Side-chain edits in a minibinder against a Flavobacteriales DUF4468 protein

A helical lysine, paired with two binder aspartates, marked the site on the target, a DUF4468 domain-containing protein from Flavobacteriales. Nearby lay a hydrophobic patch and an exposed strand edge. All structures and outcomes described here were predicted by computation, and none was checked by experiment.

Target sequence: MKKLFLILLLGVSQLSLAQNHKIVTLLNKQLQKEMTHFYDDEERKNFIVTEAFRIDENNILHFGYTIKSYDGGKINVYSKIPLNKIINIGRDHNIYFETLDNDVTETQTHYEKNGNILKKKSEQTHLFSTEINKESYPHRFMKQMDKALKKAGYDIECSY

Starting 71-residue binder: SALAEAVARLRASYPRVDVYADGRYAYVKATDAEGDPIYYRLAFDDDGDLLMLGLYPMLADDILAEIERQR

Predicted structure:
């Protein structure tokens, strides 16, 4: 009994790690493809991923990036979303994950040109933006993401 | 070290992980089971703690050229 229970727990843990790995890999591969092949030189210079997509031990997806401000400063955006709070995958310029109850934690840090922090703000919001936005017809990627999240046990919709 | 910990996490997720370092950044090529690479750039603060683990848009040859340029 105890050995069978332990074997079952180890098996479930390995399946969860595999499904989380697939979700992360799909996101990172797609964003890197866009950064490598579809960004121009200005975009590549000004958009820096500071935290690649990753899922922590609490099944929270993390993502962070820096963009350059018009005035020569920078804005760092760091977003966190519990995977079990995703209700919908959609697109409005960016591919996004939607939550019902503002379950996305987004932290923005605004830097002046000299590197000093001008402003830091953290808020709860309803959309997690992936910054994936270069393909005119991203249905294959969105279908892959929908399938990966559903296979991981998340009950979501996909709005093509 | 923070580099070793970050690489160990990637090695738990990817069948092949190749590490390139030059003292300001570490560049990592993580190859998945389909043979597709994901390129990471790691930065560390003055205390040696991991400051950044981000995506890098360059191919492997471009990473090596970038490391030489940064030296």

In the starting design, binder D32 and D36 formed salt bridges with that lysine, K29, while the backbone of binder L53 paired with target T50 and A52. Each mutant was made from, and compared with, the current lead, initially this design.

The first mutant changed L to H at position 55 and P to N at position 57. L55, on the binder's fourth strand, had nestled among target N28, L31, V49 and A52, while loop residue P57 met M35 and T36. The calculation strongly disfavored the pair. No reliable pose emerged, plausibly because polar groups suited the hydrophobic patch poorly.

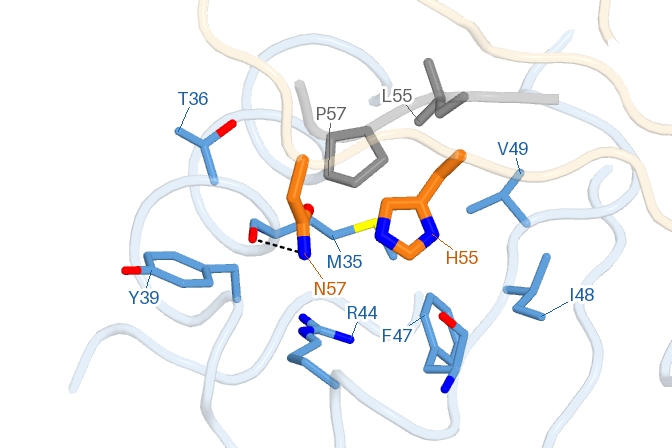
L to H at position 55 and P to N at position 57 near target M35, T36 and V49, with old side chains gray, new ones orange and target residues blue. Dashes in these pictures mark polar contacts in a single prediction; some don't hold up in repeat predictions, and the text doesn't count them.

An edit of L to A at position 55 shortened the same leucine alone. Predicted affinity fell sharply. The binder could not be placed with confidence, suggesting that the patch needed leucine's nonpolar bulk.

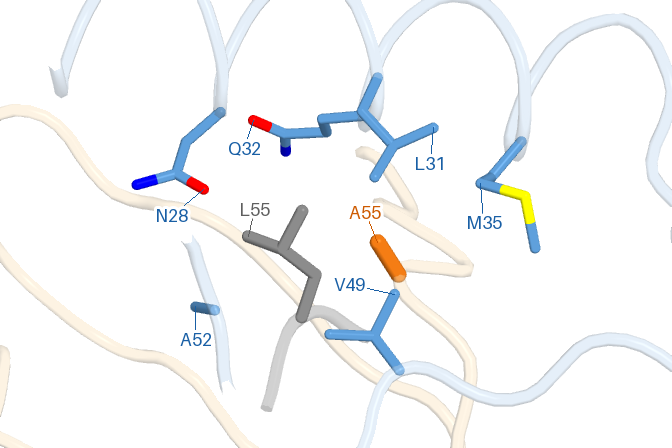
L to A at position 55, with target N28, L31, V49 and A52.

Next came S to L at position 13 and M to A at position 52. In the first helix, S13 had made a backbone hydrogen bond to target H21; on the fourth strand, M52 lay against target T50. The predicted effect was negative. L13 rested on H21 and binder L55 gained target M35, but the new alanine scarcely reached T50, a loss that may have outweighed those contacts.

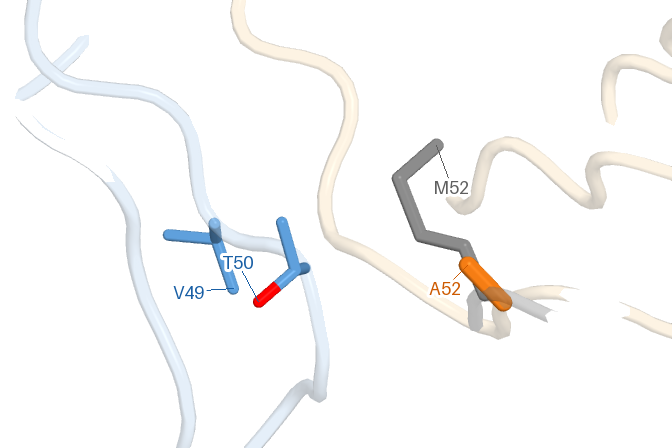
M to A at position 52, with target V49 and T50.

On the third strand, I to W at position 38 enlarged a residue seated against target T25, N28 and K29. The modelled interface deteriorated severely. No dependable pose remained, probably because the indole was too large to fit against the target helix.

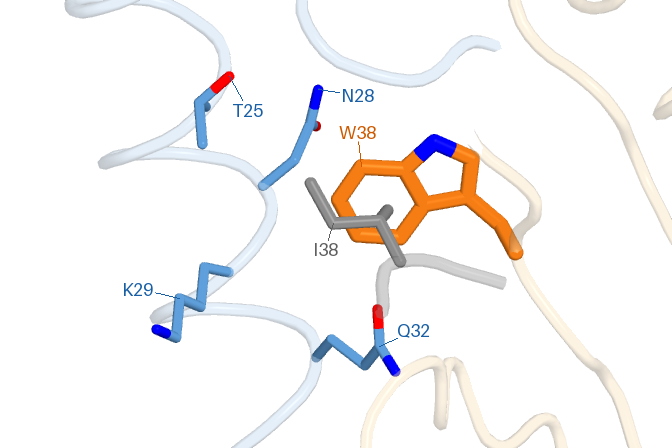
I to W at position 38, with target T25, N28 and K29.

An edit of A to E at position 33 altered a loop residue without steady target contact. Predicted affinity rose, and this mutant became the current lead. E33 only grazed target H21, but neighboring E34 gained salt bridges to target K22 and K29, so the benefit may have been indirect.

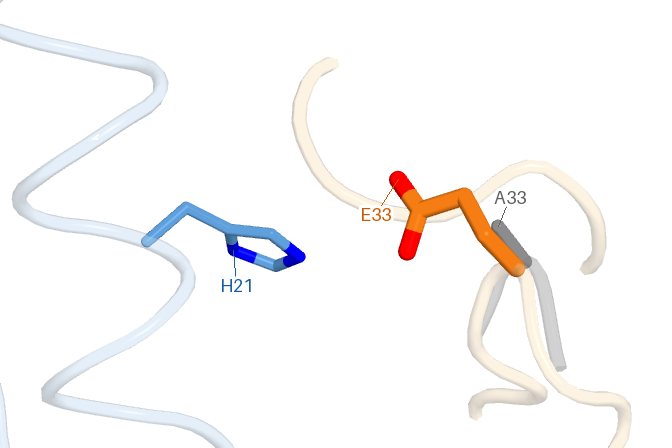
A to E at position 33, with target H21.

In the first helix, A to R at position 12 replaced another alanine lacking a steady partner. By the model, this mutant was far less likely to bind. It had no trustworthy pose, and the contacts did not explain why.

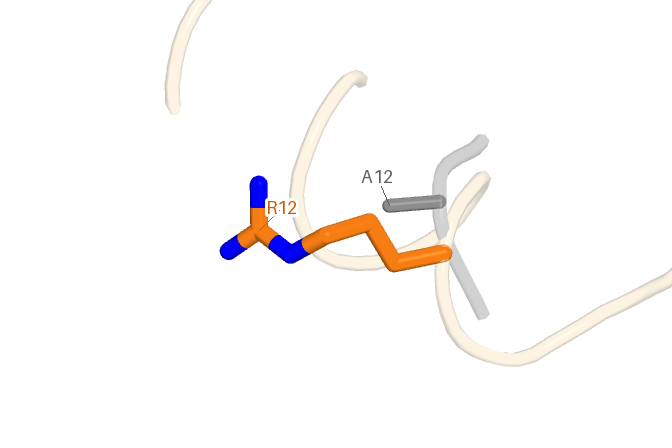
A to R at position 12.

Two third-strand edits followed, I to V at position 38 and Y to F at position 40. The old residues had touched the target helix and target A52, respectively. The calculation favored the pair, and both were carried forward. V38 kept target N28 and K29, and F40 kept A52. Binder R9 gained a salt bridge to target E51 and approached R54, while binder S13 and Y14 lost contacts with target H21. The smaller side chains may have let the binder settle differently, though neither edit was isolated.

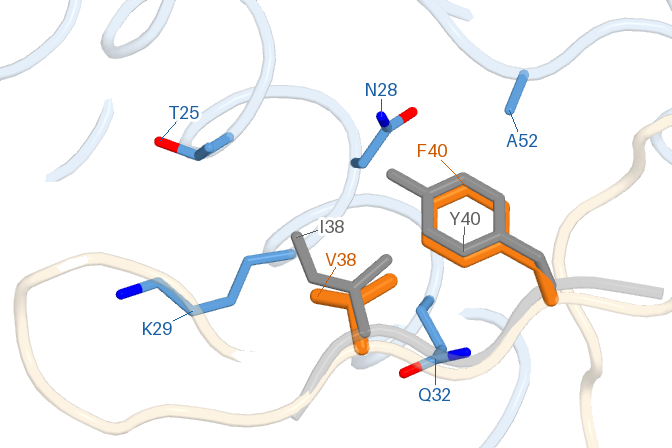
I to V at position 38 and Y to F at position 40, with target N28, K29 and A52.

The next edit was Y to E at position 56, a loop residue with a backbone hydrogen bond to target Q32. The predicted effect was strongly negative. The pose shifted, E56 merely brushed target T36 and H37, and binder D32 lost its salt bridge to K29. The new charge may have unsettled the loop.

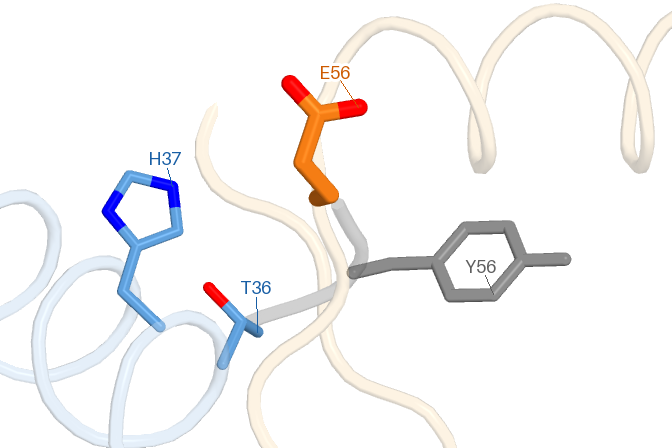
Y to E at position 56, with target T36 and H37.

Another mutant combined R to Y at position 9 with D to K at position 36. Helical R9 had engaged target E51 and R54, and third-strand D36 had paired with K29. Predicted affinity fell steeply. In a shifted pose, Y9 touched only R54, and K36 had no steady partner. Removing both salt bridges and placing a positive charge near K29 were likely causes.

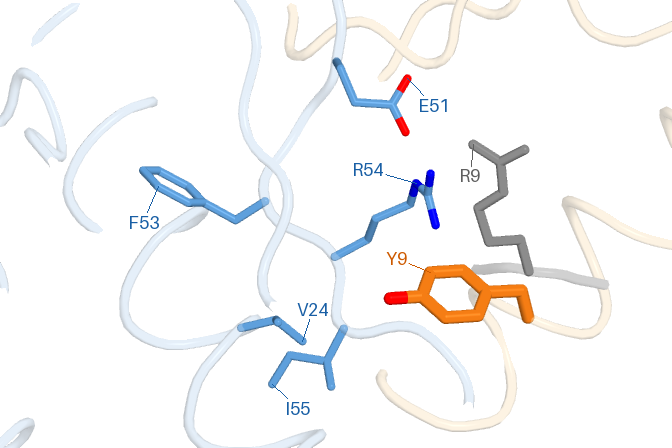
R to Y at position 9, with target E51 and R54.

The loop edits Y to F at position 14 and E to D at position 33 came together. Y14 had rested on target T25 and hydrogen-bonded to N28, while E33 by now hydrogen-bonded to H21. The pair was heavily disfavored by the calculation. F14 kept T25 without the hydrogen bond, and D33 switched to a salt bridge with target K22. Either lost bond could have mattered.

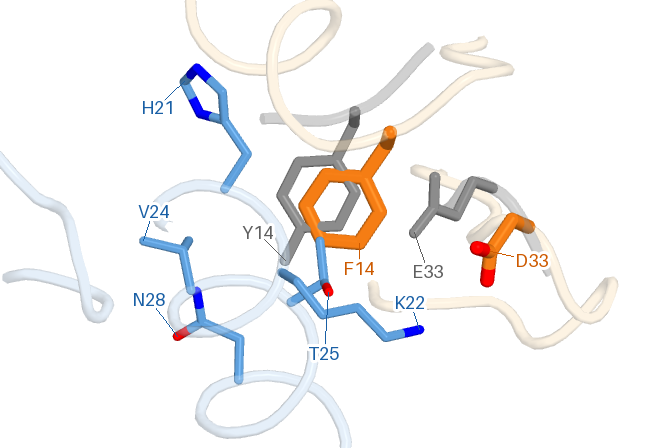
Y to F at position 14 and E to D at position 33, with target H21, K22, T25 and N28.

An edit of Y to D at position 14 replaced the same partner of T25 and N28 on its own. The modelled interface deteriorated greatly. No credible pose was found; aspartate was probably too short to reproduce the tyrosine's contacts.

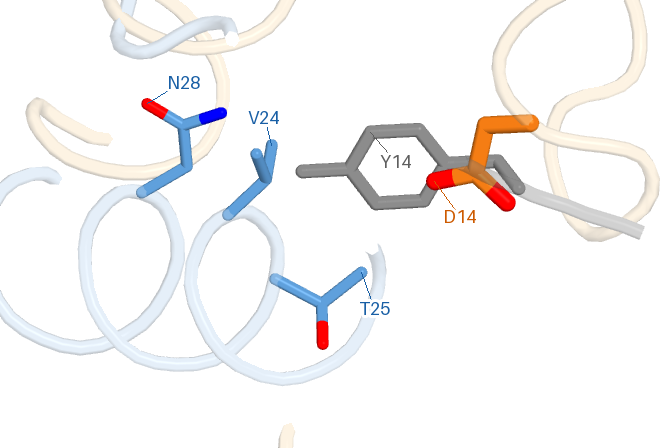
Y to D at position 14, with target V24, T25 and N28.

Next, S to D at position 13 changed a serine that now lay against target H21 and V24. The predicted effect was positive, and the edit was retained. D13 touched the same residues, so the contacts left the gain unexplained, although a carboxylate can suit a neighboring histidine.

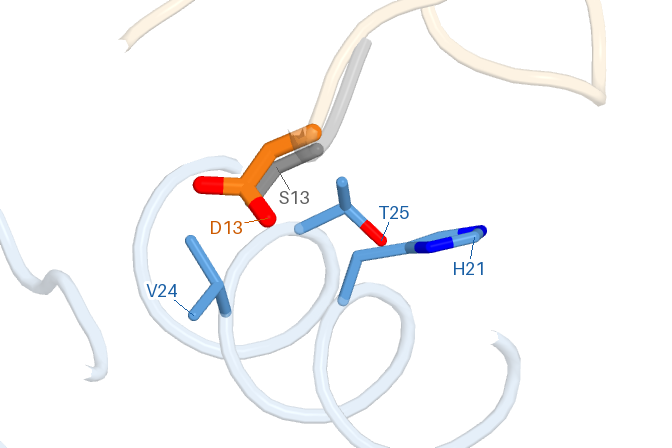
S to D at position 13, with target H21, V24 and T25.

An edit of Y to Q at position 56 replaced a tyrosine that only skimmed target Q32 in the current lead. Binding became far less likely, by the model. No reliable pose formed, and since glutamine is neutral, charge alone could not account for this position's sensitivity.

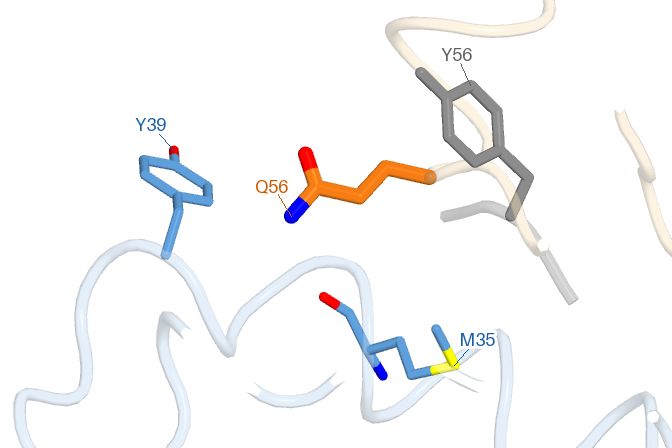
Y to Q at position 56, with target M35 and Y39.

The following mutant paired Y to R at position 14 with P to L at position 57. The tyrosine had contacted target T25 and N28, and the proline M35 and T36. Predicted affinity fell a long way. The binder's placement became uncertain, perhaps through loss of the aromatic contact, the proline's rigidity, or both.

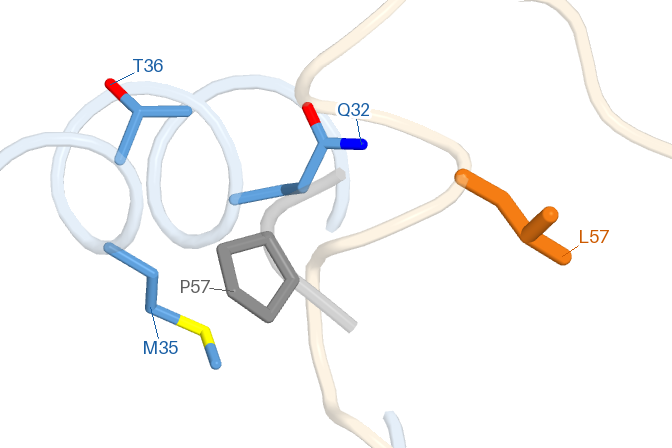
P to L at position 57, with target Q32, M35 and T36.

Then A to R at position 12 was combined with Y to S at position 56. The old residues had lightly touched target H21 and Q32, respectively. The modelled interface improved greatly, and both edits entered the current lead. R12 made a backbone hydrogen bond to H21, and S56 made one to Q32. Binder L59 settled onto target Q32 and T36, while P57 left M35. Serine may have let the loop repack, but neither edit could be credited alone: the arginine had been strongly disfavored by itself in an earlier background.

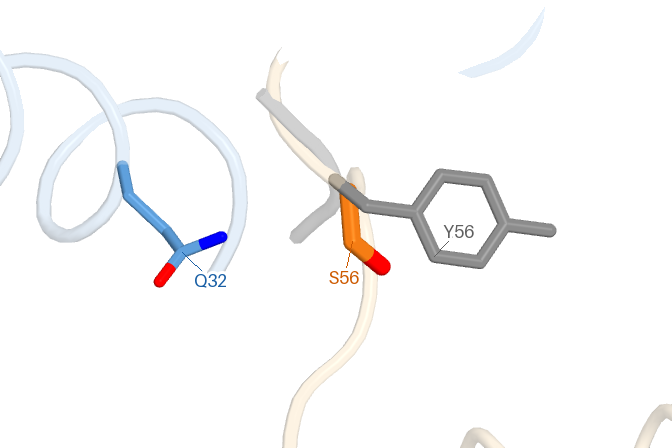
Y to S at position 56, with target Q32.

An edit of Y to K at position 14 again replaced the ring beside target T25 and N28. The predicted effect was large and negative. The binder shifted, K14 found no steady contact, and R9 lost its salt bridge to target E51, suggesting that the tyrosine helped position the adjoining helix.

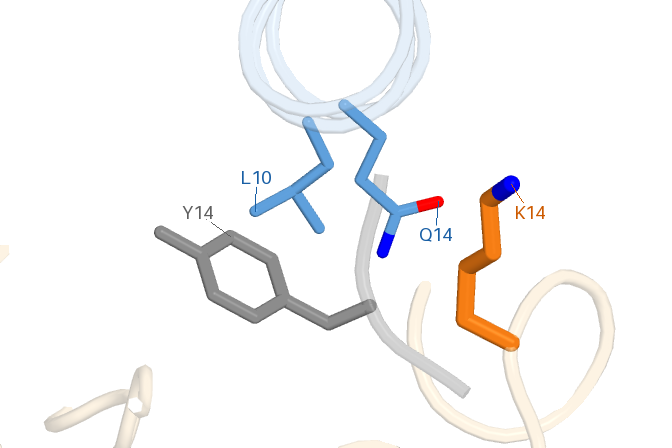
Y to K at position 14, with target L10 and Q14.

The loop edit E to T at position 34 removed a glutamate paired with target K22. Predicted affinity was essentially unchanged, and the current lead kept E34. T34 only grazed target K29, implying that the K22 salt bridge contributed little.

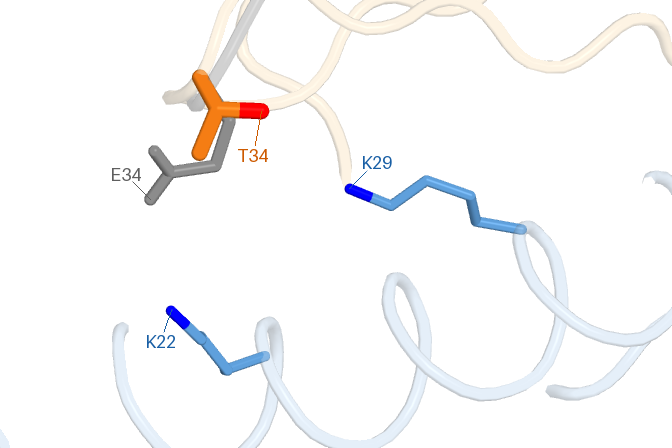
E to T at position 34, with target K22 and K29.

On the fourth strand, G to Q at position 54 added a side chain where glycine had lightly touched target V49 through A52. The calculation strongly disfavored it. No convincing pose remained, probably because glutamine crowded the paired strands.

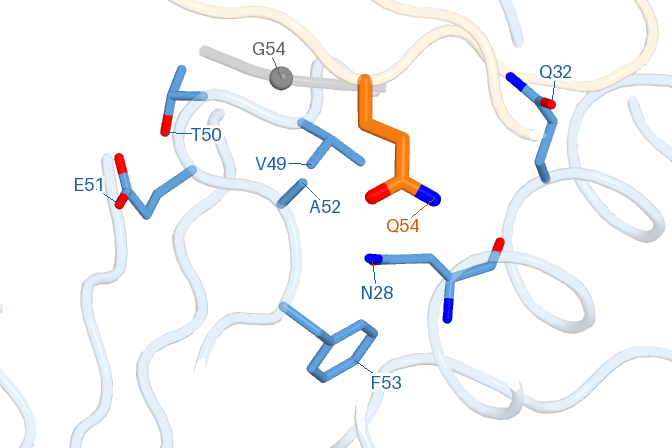
G to Q at position 54, with target V49, T50, E51 and A52.

The best design overall was the lead that acquired R12 and S56, which also carried D13, E33, V38 and F40. Its interface was confidently modelled, and it was strongly favored over the starting design.

Final binder: SALAEAVARLRRDYPRVDVYADGRYAYVKATDEEGDPVYFRLAFDDDGDLLMLGLSPMLADDILAEIERQR

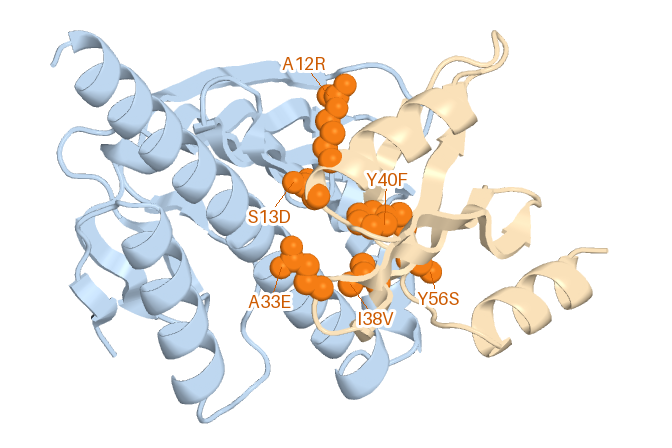
The final complex, with the target pale blue, the binder pale orange and side chains differing from the start as orange spheres.

Overall, the predictions favored a binder that paired its L53 backbone with target T50 and A52, kept glycine at 54, and set a leucine at 55 against target L31, M35 and V49. Around this center they favored methionine at 52, a compact branched residue at 38 and an aromatic ring at 40. Along the target helix, the preferred design offered tyrosine at 14 to T25 and N28, aspartate at 13 to H21, and aspartates at 32 and 36 to K29, while binder R9 paired with target E51. Serine at 56 and arginine at 12 were favored as a pair, and the acid at 34 appeared optional. The predictions argued against shrinking L55, adding bulk at 38 or 54, replacing Y14, or placing glutamate or glutamine at 56.